The target was a LuxR family transcriptional regulator from Olsenella.

Target sequence: MAGQSVLEGEVLERATTLGGSVVTGDESALAPLSQREREVVRLVSEGLDNSQIAARLFLSEGTVRNHISAILAKLALRNRTQIAVFYYKRCQ

Starting binder sequence: SNNDADADDADAENDADADAIPDAEFRRMVKMNDLGGVTITELERLIIDFKEILAMLRAAPDRGSPRNRRARRYSRRTIRVYKKLLRRRRAA

Co-folded model of the target and the binder:
């Protein structure tokens, strides 16, 4: 691992090592989102509510609502449930 | 020797199951997902989308994983909420 170049192997398609998260698909559709926003997308898609997301990420519920609003705007989605549809159809 | 789990999942998509959702949970989900302004046509599309997601999750190699099971449970619950909302809007 020590000799591995970061540019080719870790950025392109070796998504399993990028960010330390389990990335089983192609999350390139989430590129406009910050890392924190991507975490929120994944948890929304698992069915967690805002208080559960806040607890998992050590955020306030108000901060979670703000992240969801930003996600909706960046992905041009109209509501929270479309986040889950987007995730499963584009990233899974 | 296959089969009963698939039948249980299919029952979650039944219109009669939509009415089984406790009213408090229904109201919470509608509010959390900002569904107050969602049109009948959009609800119909979202129901179709989640049925497709549920089928994809059931066929996936990771069907037995905790993540997949949570996503399937969320998808079934979401379909029930949307069907109940759709029926209420059509009745109004």
């Amino acid at each position: 691992m020590a000799g591995q170049s970061v540019l080719e192997g870790e950025v392109l398609e070796r998504a399993t090592t990028l960010g330390g998260s389990v990335v089983t698909g192609d999350e390139s559709a989430l590129a406009p989102l910050s890392q924190r926003e991507r975490e929120v997308v994944r948890l929304v898609s698992e069915g967690l509510d805002n208080s559960q997301i806040a607890a998992r990420l050590f955020l306030s519920e108000g901060t979670v609502r703000n992240h969801i609003s930003a996600i909706l705007a960046k992905l041009a989605l109209r509501n929270r449930t479309q986040i889950a549809v987007f995730y499963y159809k584009r990233c899974q | 020797s296959n089969n009963d789990a698939d039948a249980d999942d299919a029952d979650a998509e039944n219109d009669a199951d939509a009415d089984a959702i406790p009213d408090a949970e229904f109201r919470r989900m509608v509010k959390m997902n900002d569904l107050g302004g969602v049109t009948i046509t959009e609800l119909e599309r979202l129901i179709i989308d989640f049925k497709e997601i549920l089928a994809m999750l059931r066929a996936a190699p990771d069907r037995g994983s905790p993540r997949n099971r949570r996503a399937r449970r969320y998808s079934r619950r979401t379909i029930r909420v949307y069907k109940k909302l759709l029926r209420r809007r059509r009745a109004a």

All structures and outcomes below are model predictions, and none was tested experimentally.

With F50Y and R67H in place, the binder was predicted to engage the target less well than the starting design, which remained the current lead. In binder helix 3, F50 had packed against target T81, A84 and V85, whereas tyrosine lost A84. In helix 4, histidine, shorter and mostly uncharged, gave up R67's salt bridge to target E46. Binder M56 also left target Y88.

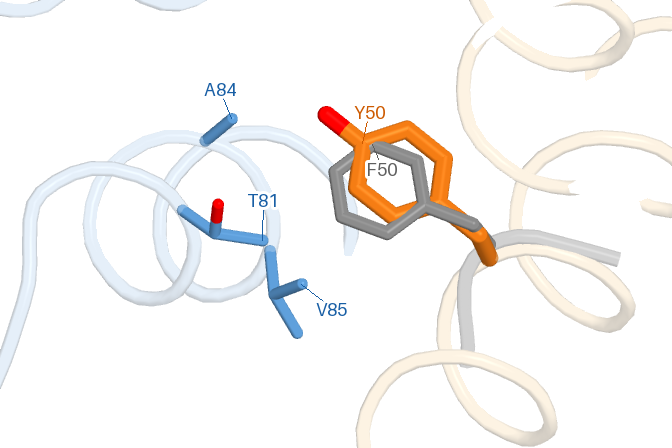
F50Y beside target T81, A84 and V85, with the old side chain gray, the new one orange and target residues blue. Each close-up shows one of several predicted models, with close polar atoms joined by dashes; some don't hold up in repeat predictions, and the text doesn't count them.

With D49K and Y74W, predicted binding was far weaker than for the current lead, and no reliable pose emerged. Binder D49 had rested on target V85 and paired with K89, which a lysine could repel. Binder Y74 had lain against target S45, E46 and G47, where tryptophan may have been too bulky.

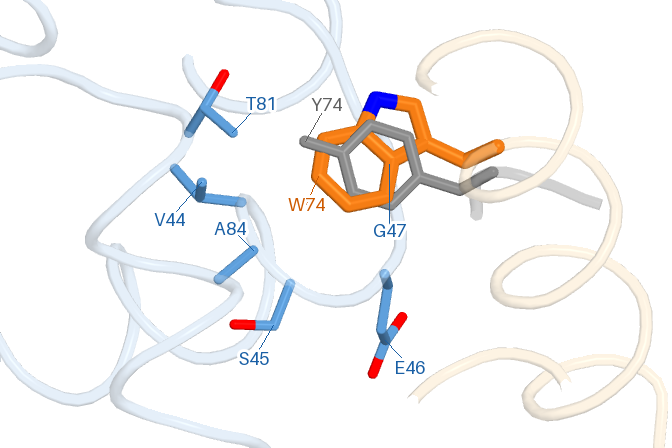
Y74W near target S45, E46 and G47.

The binder carrying I53F and A71R was expected to bind much more loosely than the current lead and could not be placed confidently. Binder I53 had packed against target V85 and Y88, and A71 against Y88. Both replacements added bulk, possibly crowding this nonpolar patch.

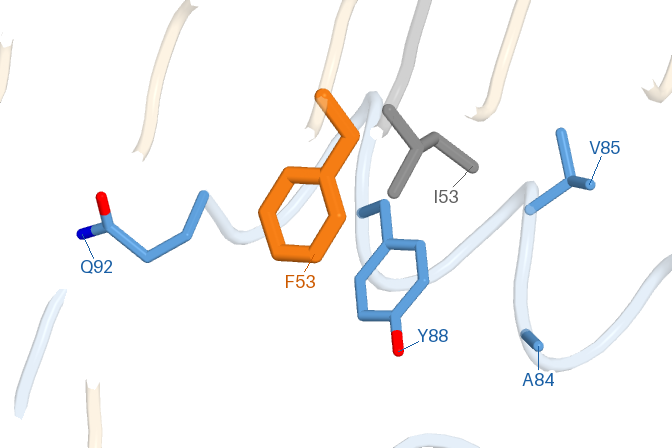
I53F near target V85 and Y88.

Relative to the current lead, I53L and M56V made the modelled interaction far weaker, again without a dependable pose. Both original binder residues had touched target Y88. The new side chains were also hydrophobic, suggesting that shape or reach mattered here.

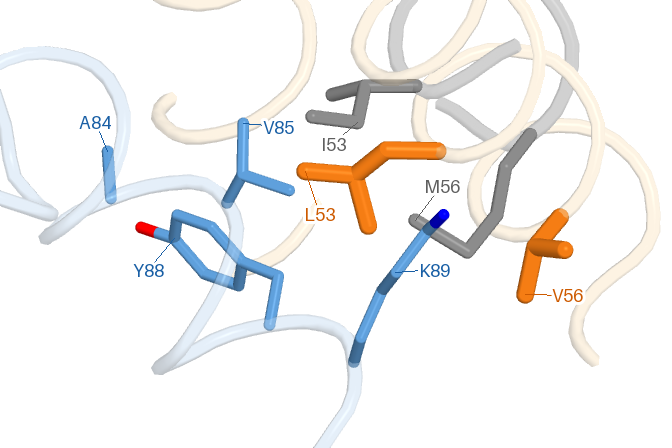
I53L and M56V near target V85 and Y88.

For I53N with Y74Q, predicted binding fell sharply, and the pose was uncertain. Polar amides probably substituted poorly for the isoleucine on target V85 and Y88 and the ring over S45 to G47.

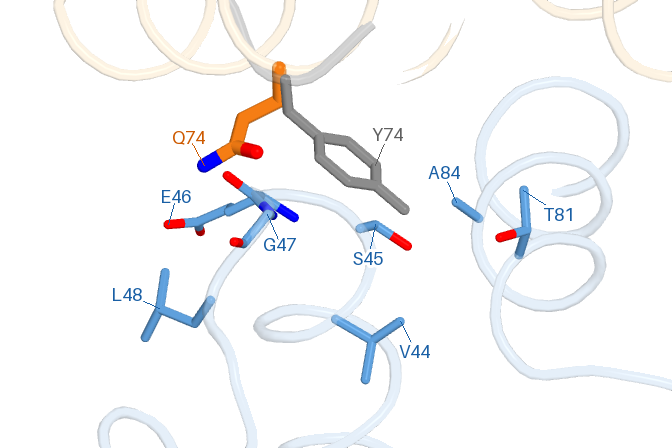
Y74Q near target S45, E46 and G47, with the variant superimposed on the earlier pose.

With M32Q and R70H, computed engagement was poorer than for the current lead. In binder helix 2, M32 had touched target D49 and R80, but glutamine kept only D49. In helix 4, R70's salt bridge to target E46 dwindled to a faint histidine contact.

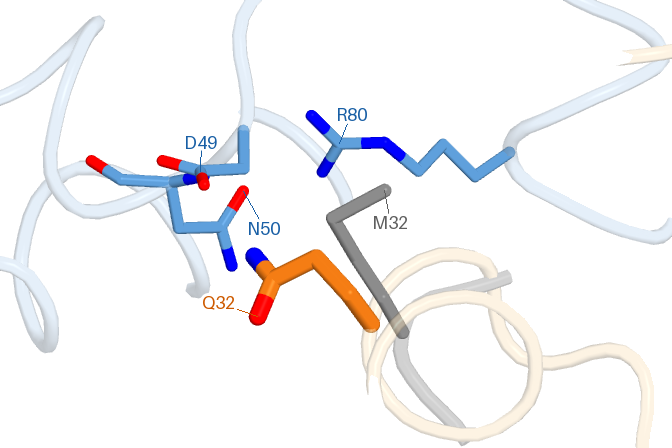
M32Q near target D49, N50 and R80.

With N33Q and A71Y, binding was predicted to be weaker than for the current lead. Binder Q33 retained asparagine's hydrogen bond to target T81 and packed there instead of on R80. Binder Y71 added target S45 and E46 to alanine's Y88 contact, but binder M56 lost Y88, so the larger ring may have disturbed neighboring packing.

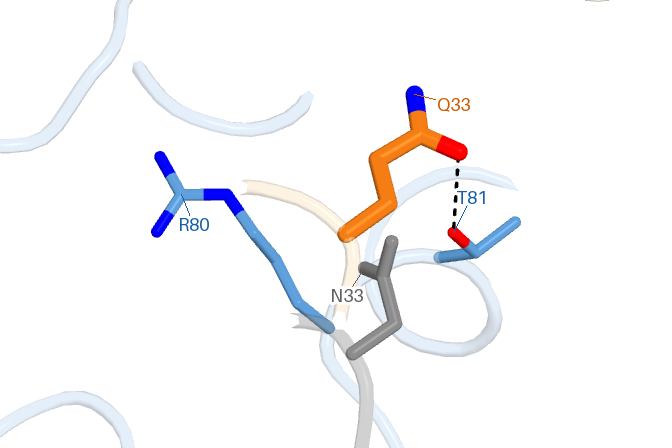
N33Q beside target R80 and T81.

The E42Y and I53V variant was expected to bind more loosely than the current lead. In binder helix 3, position 42 exchanged a salt bridge with target R78 for packing against it and hydrogen bonds to N79 and Q82. The smaller V53 kept target Y88 but lost V85. The new contacts, including binder E52 packing against target K89, apparently did not compensate.

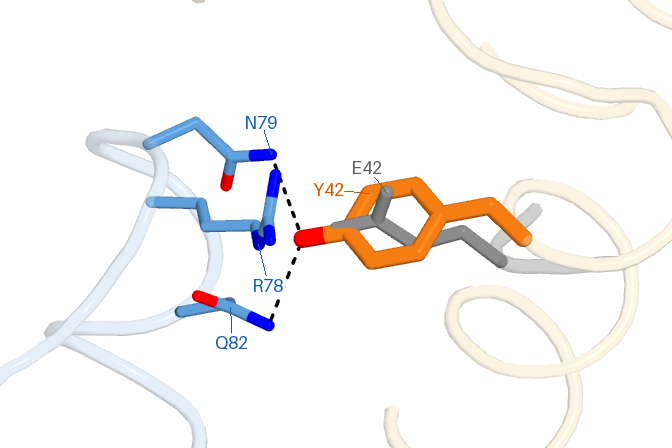
E42Y near target R78, N79 and Q82.

Relative to the current lead, M32R and D34Y strengthened the predicted interaction, and both were carried forward. Neither new residue held a steady target contact, although M32 had touched target D49 and R80, and loop residue D34 had grazed N79. Elsewhere, binder D19 formed a backbone hydrogen bond with target Q52, binder I21 packed against target D49, and binder E25 approached that same acid, a potential repulsion. These contacts did not clearly explain the gain.

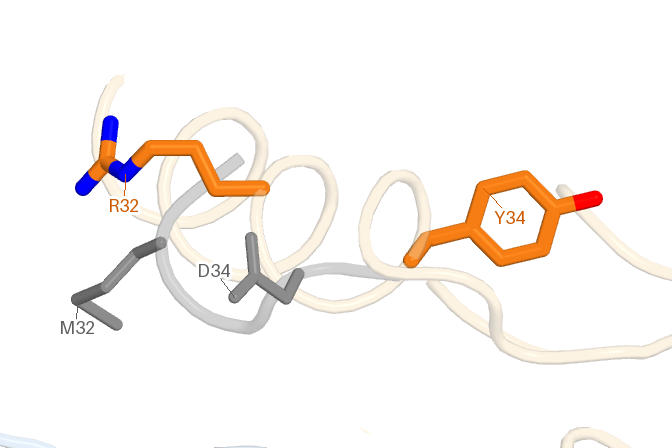
M32R and D34Y, with the old binder superimposed on the new pose and no target residue close enough to be drawn.

For I53M with R70N, predicted binding dropped far below that of the current lead. Binder M53 kept target Y88 but exchanged V85 for A84. Binder N70 still packed against target E46, with a hydrogen bond replacing the salt bridge. Removing arginine's positive charge from near target R56 did not rescue the pair, nor did added packing by binder N33 on target R80 and binder A71 on target Y88.

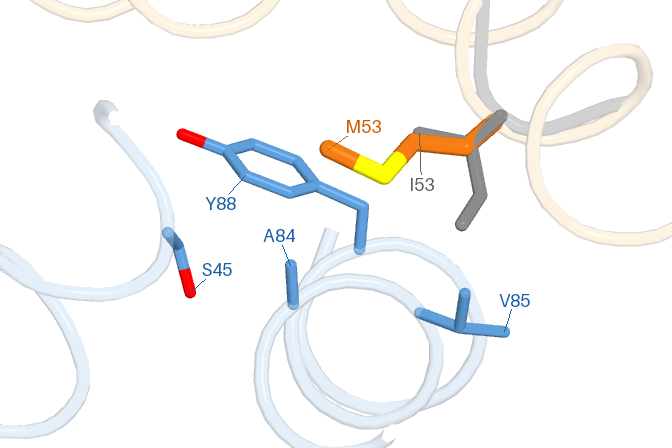
I53M near target A84, V85 and Y88, with the old binder superimposed on the new pose.

With Y34G and Y82I, the target was predicted to be better engaged, and this variant became the current lead. Binder G34 grazed target N79, where tyrosine had made no steady contact. In helix 4, I82 relinquished tyrosine's packing and hydrogen bond with target T81. Binder R32 now packed and formed a salt bridge with target D49, binder N33 packed against target T81, and the contacts of binder D19, I21 and E25 disappeared. A more flexible loop may have let helix 2 settle, although neither replacement was tested alone.

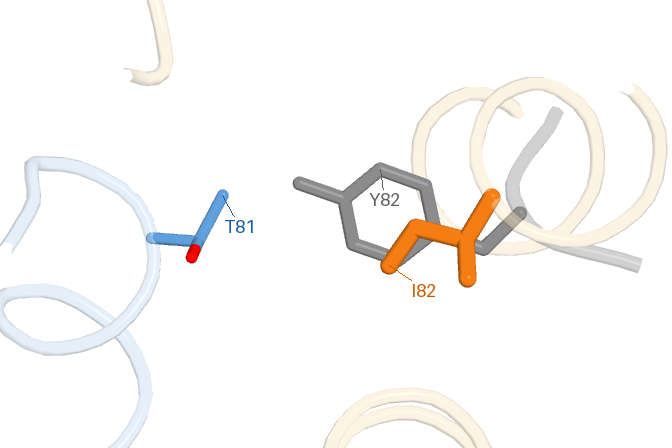
Y82I near target T81.

With I53M and R70Y, computed binding was much weaker than for the current lead. Binder M53 touched target Y88 but again missed V85. Binder Y70 spread over target E46, G47 and L48 and hydrogen-bonded to Q52, yet could not reproduce arginine's charge pairing with E46.

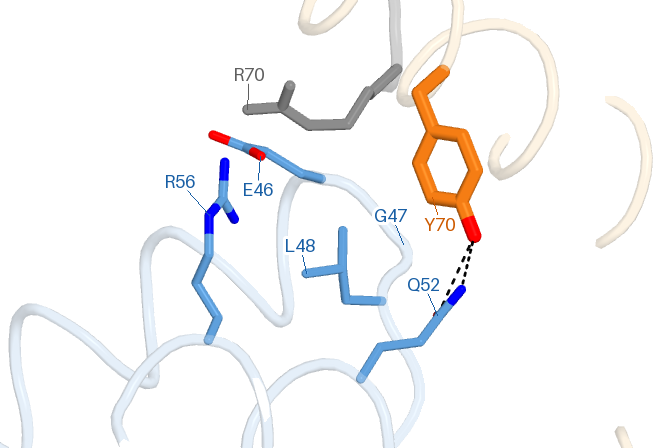
R70Y near target E46, G47, L48, Q52 and R56.

The binder with E52N and Y74L was expected to bind far more loosely than the current lead. In helix 3, neutral N52 lost glutamate's salt bridge to target K89, while L74 preserved tyrosine's contact with target G47. At target T81, binder L46 gained packing and binder N33 switched from packing to a hydrogen bond. The lost charge pair was a plausible cause, though the leucine could have contributed.

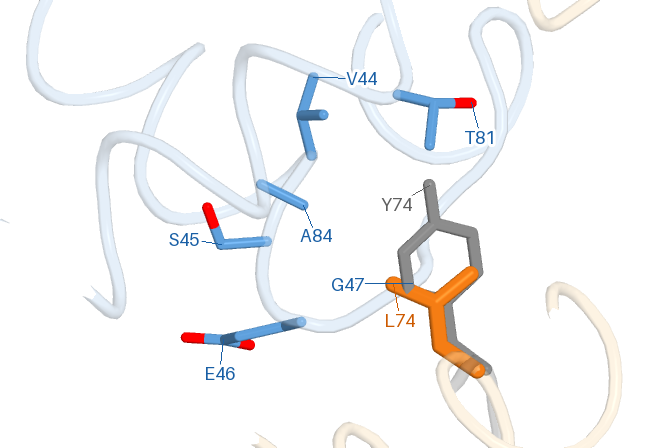
Y74L near target S45, E46 and G47.

Relative to the current lead, R67W and A71W greatly weakened the modelled interaction, leaving no trustworthy pose. Binder R67 had packed and paired with target E46, while A71 had only brushed S45, E46 and Y88. The tryptophans removed a complementary charge and may have overfilled the space.

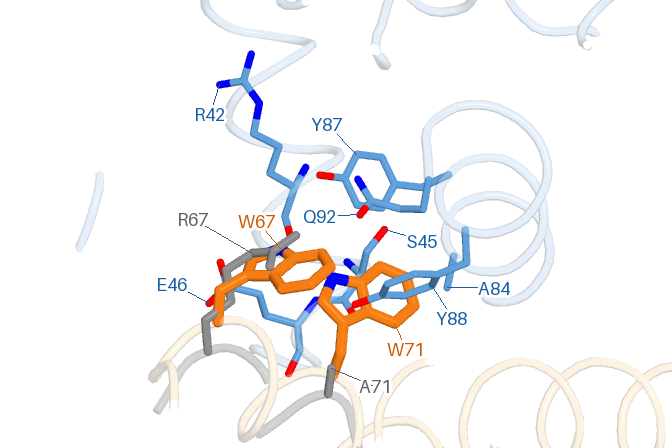
R67W and A71W near target S45, E46 and Y88, with the variant superimposed on the earlier pose.

For I53F with R67H, predicted binding declined steeply. Binder F53 retained target Y88 without V85, and H67 only skimmed target E46 and Q92, losing the salt bridge. Binder N33 gained packing on target R80 and binder R70 moved away from target R56, apparently without offsetting those losses.

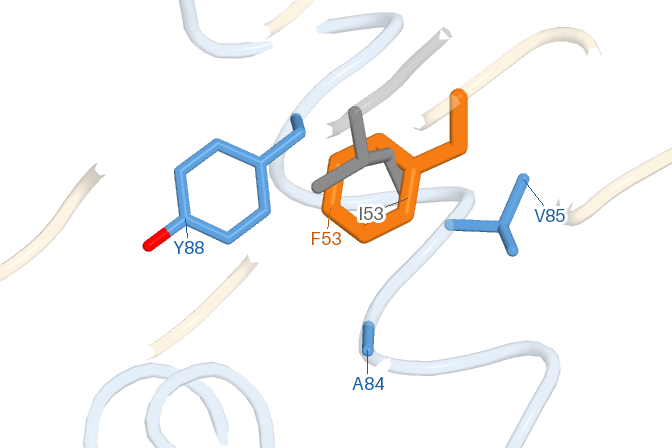
I53F beside target A84, V85 and Y88.

With D49N and R67Y, computed engagement was far poorer than for the current lead. Binder N49 still packed against target V85 and K89, but its salt bridge to K89 became a hydrogen bond. Binder Y67 likewise kept packing on target E46 without the charge pairing. The pose shifted, and binder R32 no longer packed against target D49. Contact alone seemed a poor substitute for complementary charge.

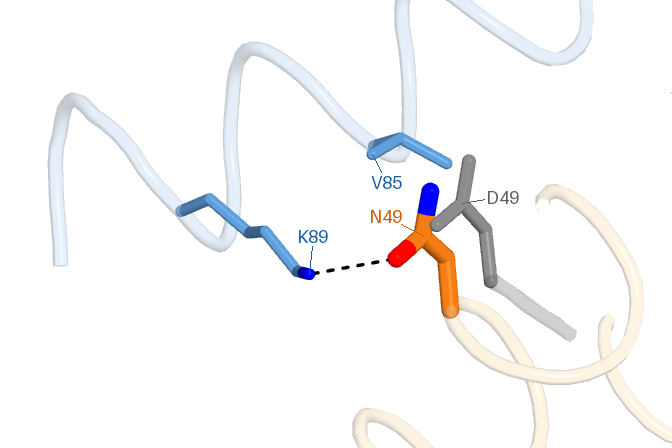
D49N in the binder beside target V85 and K89.

With F50V and R67F, predicted binding was much weaker than for the current lead. Binder V50 scarcely reached target T81 and V85 and lost A84, probably leaving the ring's space underfilled. Binder F67 packed against target E46 and Y88 but formed no salt bridge. Packing on target T81 passed from binder N33 to L46.

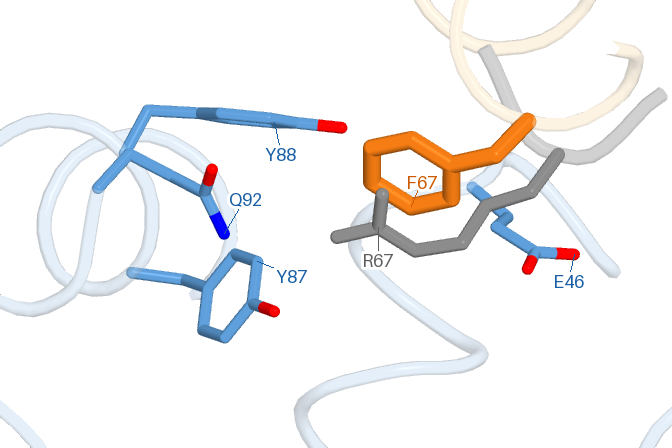
R67F near target E46, Y87, Y88 and Q92.

The best design overall carried M32R, D34G (by way of tyrosine) and Y82I. It had a confidently modelled interface and was predicted to bind far better than the starting design.

Final binder sequence: SNNDADADDADAENDADADAIPDAEFRRMVKRNGLGGVTITELERLIIDFKEILAMLRAAPDRGSPRNRRARRYSRRTIRVIKKLLRRRRAA

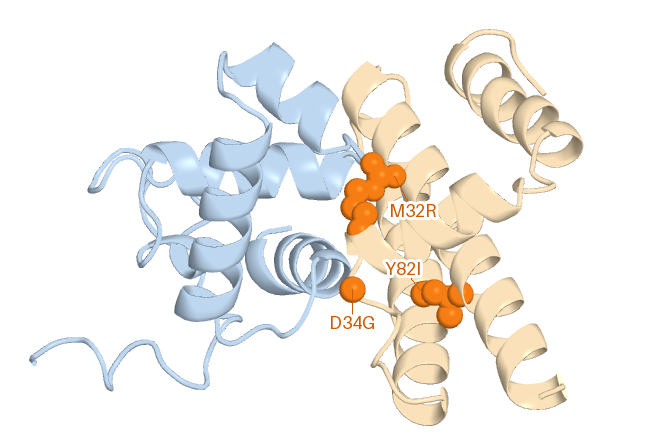
The final complex, with the target pale blue, the binder pale orange and side chains that differ from the start as orange spheres.

Because replacements always came in pairs, preferences at individual positions remained inferences. The predictions favored a closely fitted hydrophobic center, with binder F50 on target T81, A84 and V85, I53 on V85 and Y88, and M56 and L57 on Y88. Every variant that replaced I53 fared worse, and those with a reliable pose all lost its V85 contact. Beside this center, they favored retaining binder Y74 over target G47, N33 against target T81 and a small residue at binder position 71.

Around the edge, the predictions favored complementary charges: acidic binder D49 and E52 for target K89, binder E42 for target R78, arginines at binder positions 67 and 70 for target E46, and binder R32 for target D49. They also accommodated binder G34 and I82, with little or no direct contact. They disfavored variants that reshaped the hydrophobic center, enlarged position 71, or traded salt bridges for neutral or aromatic side chains, even when those touched more of the target.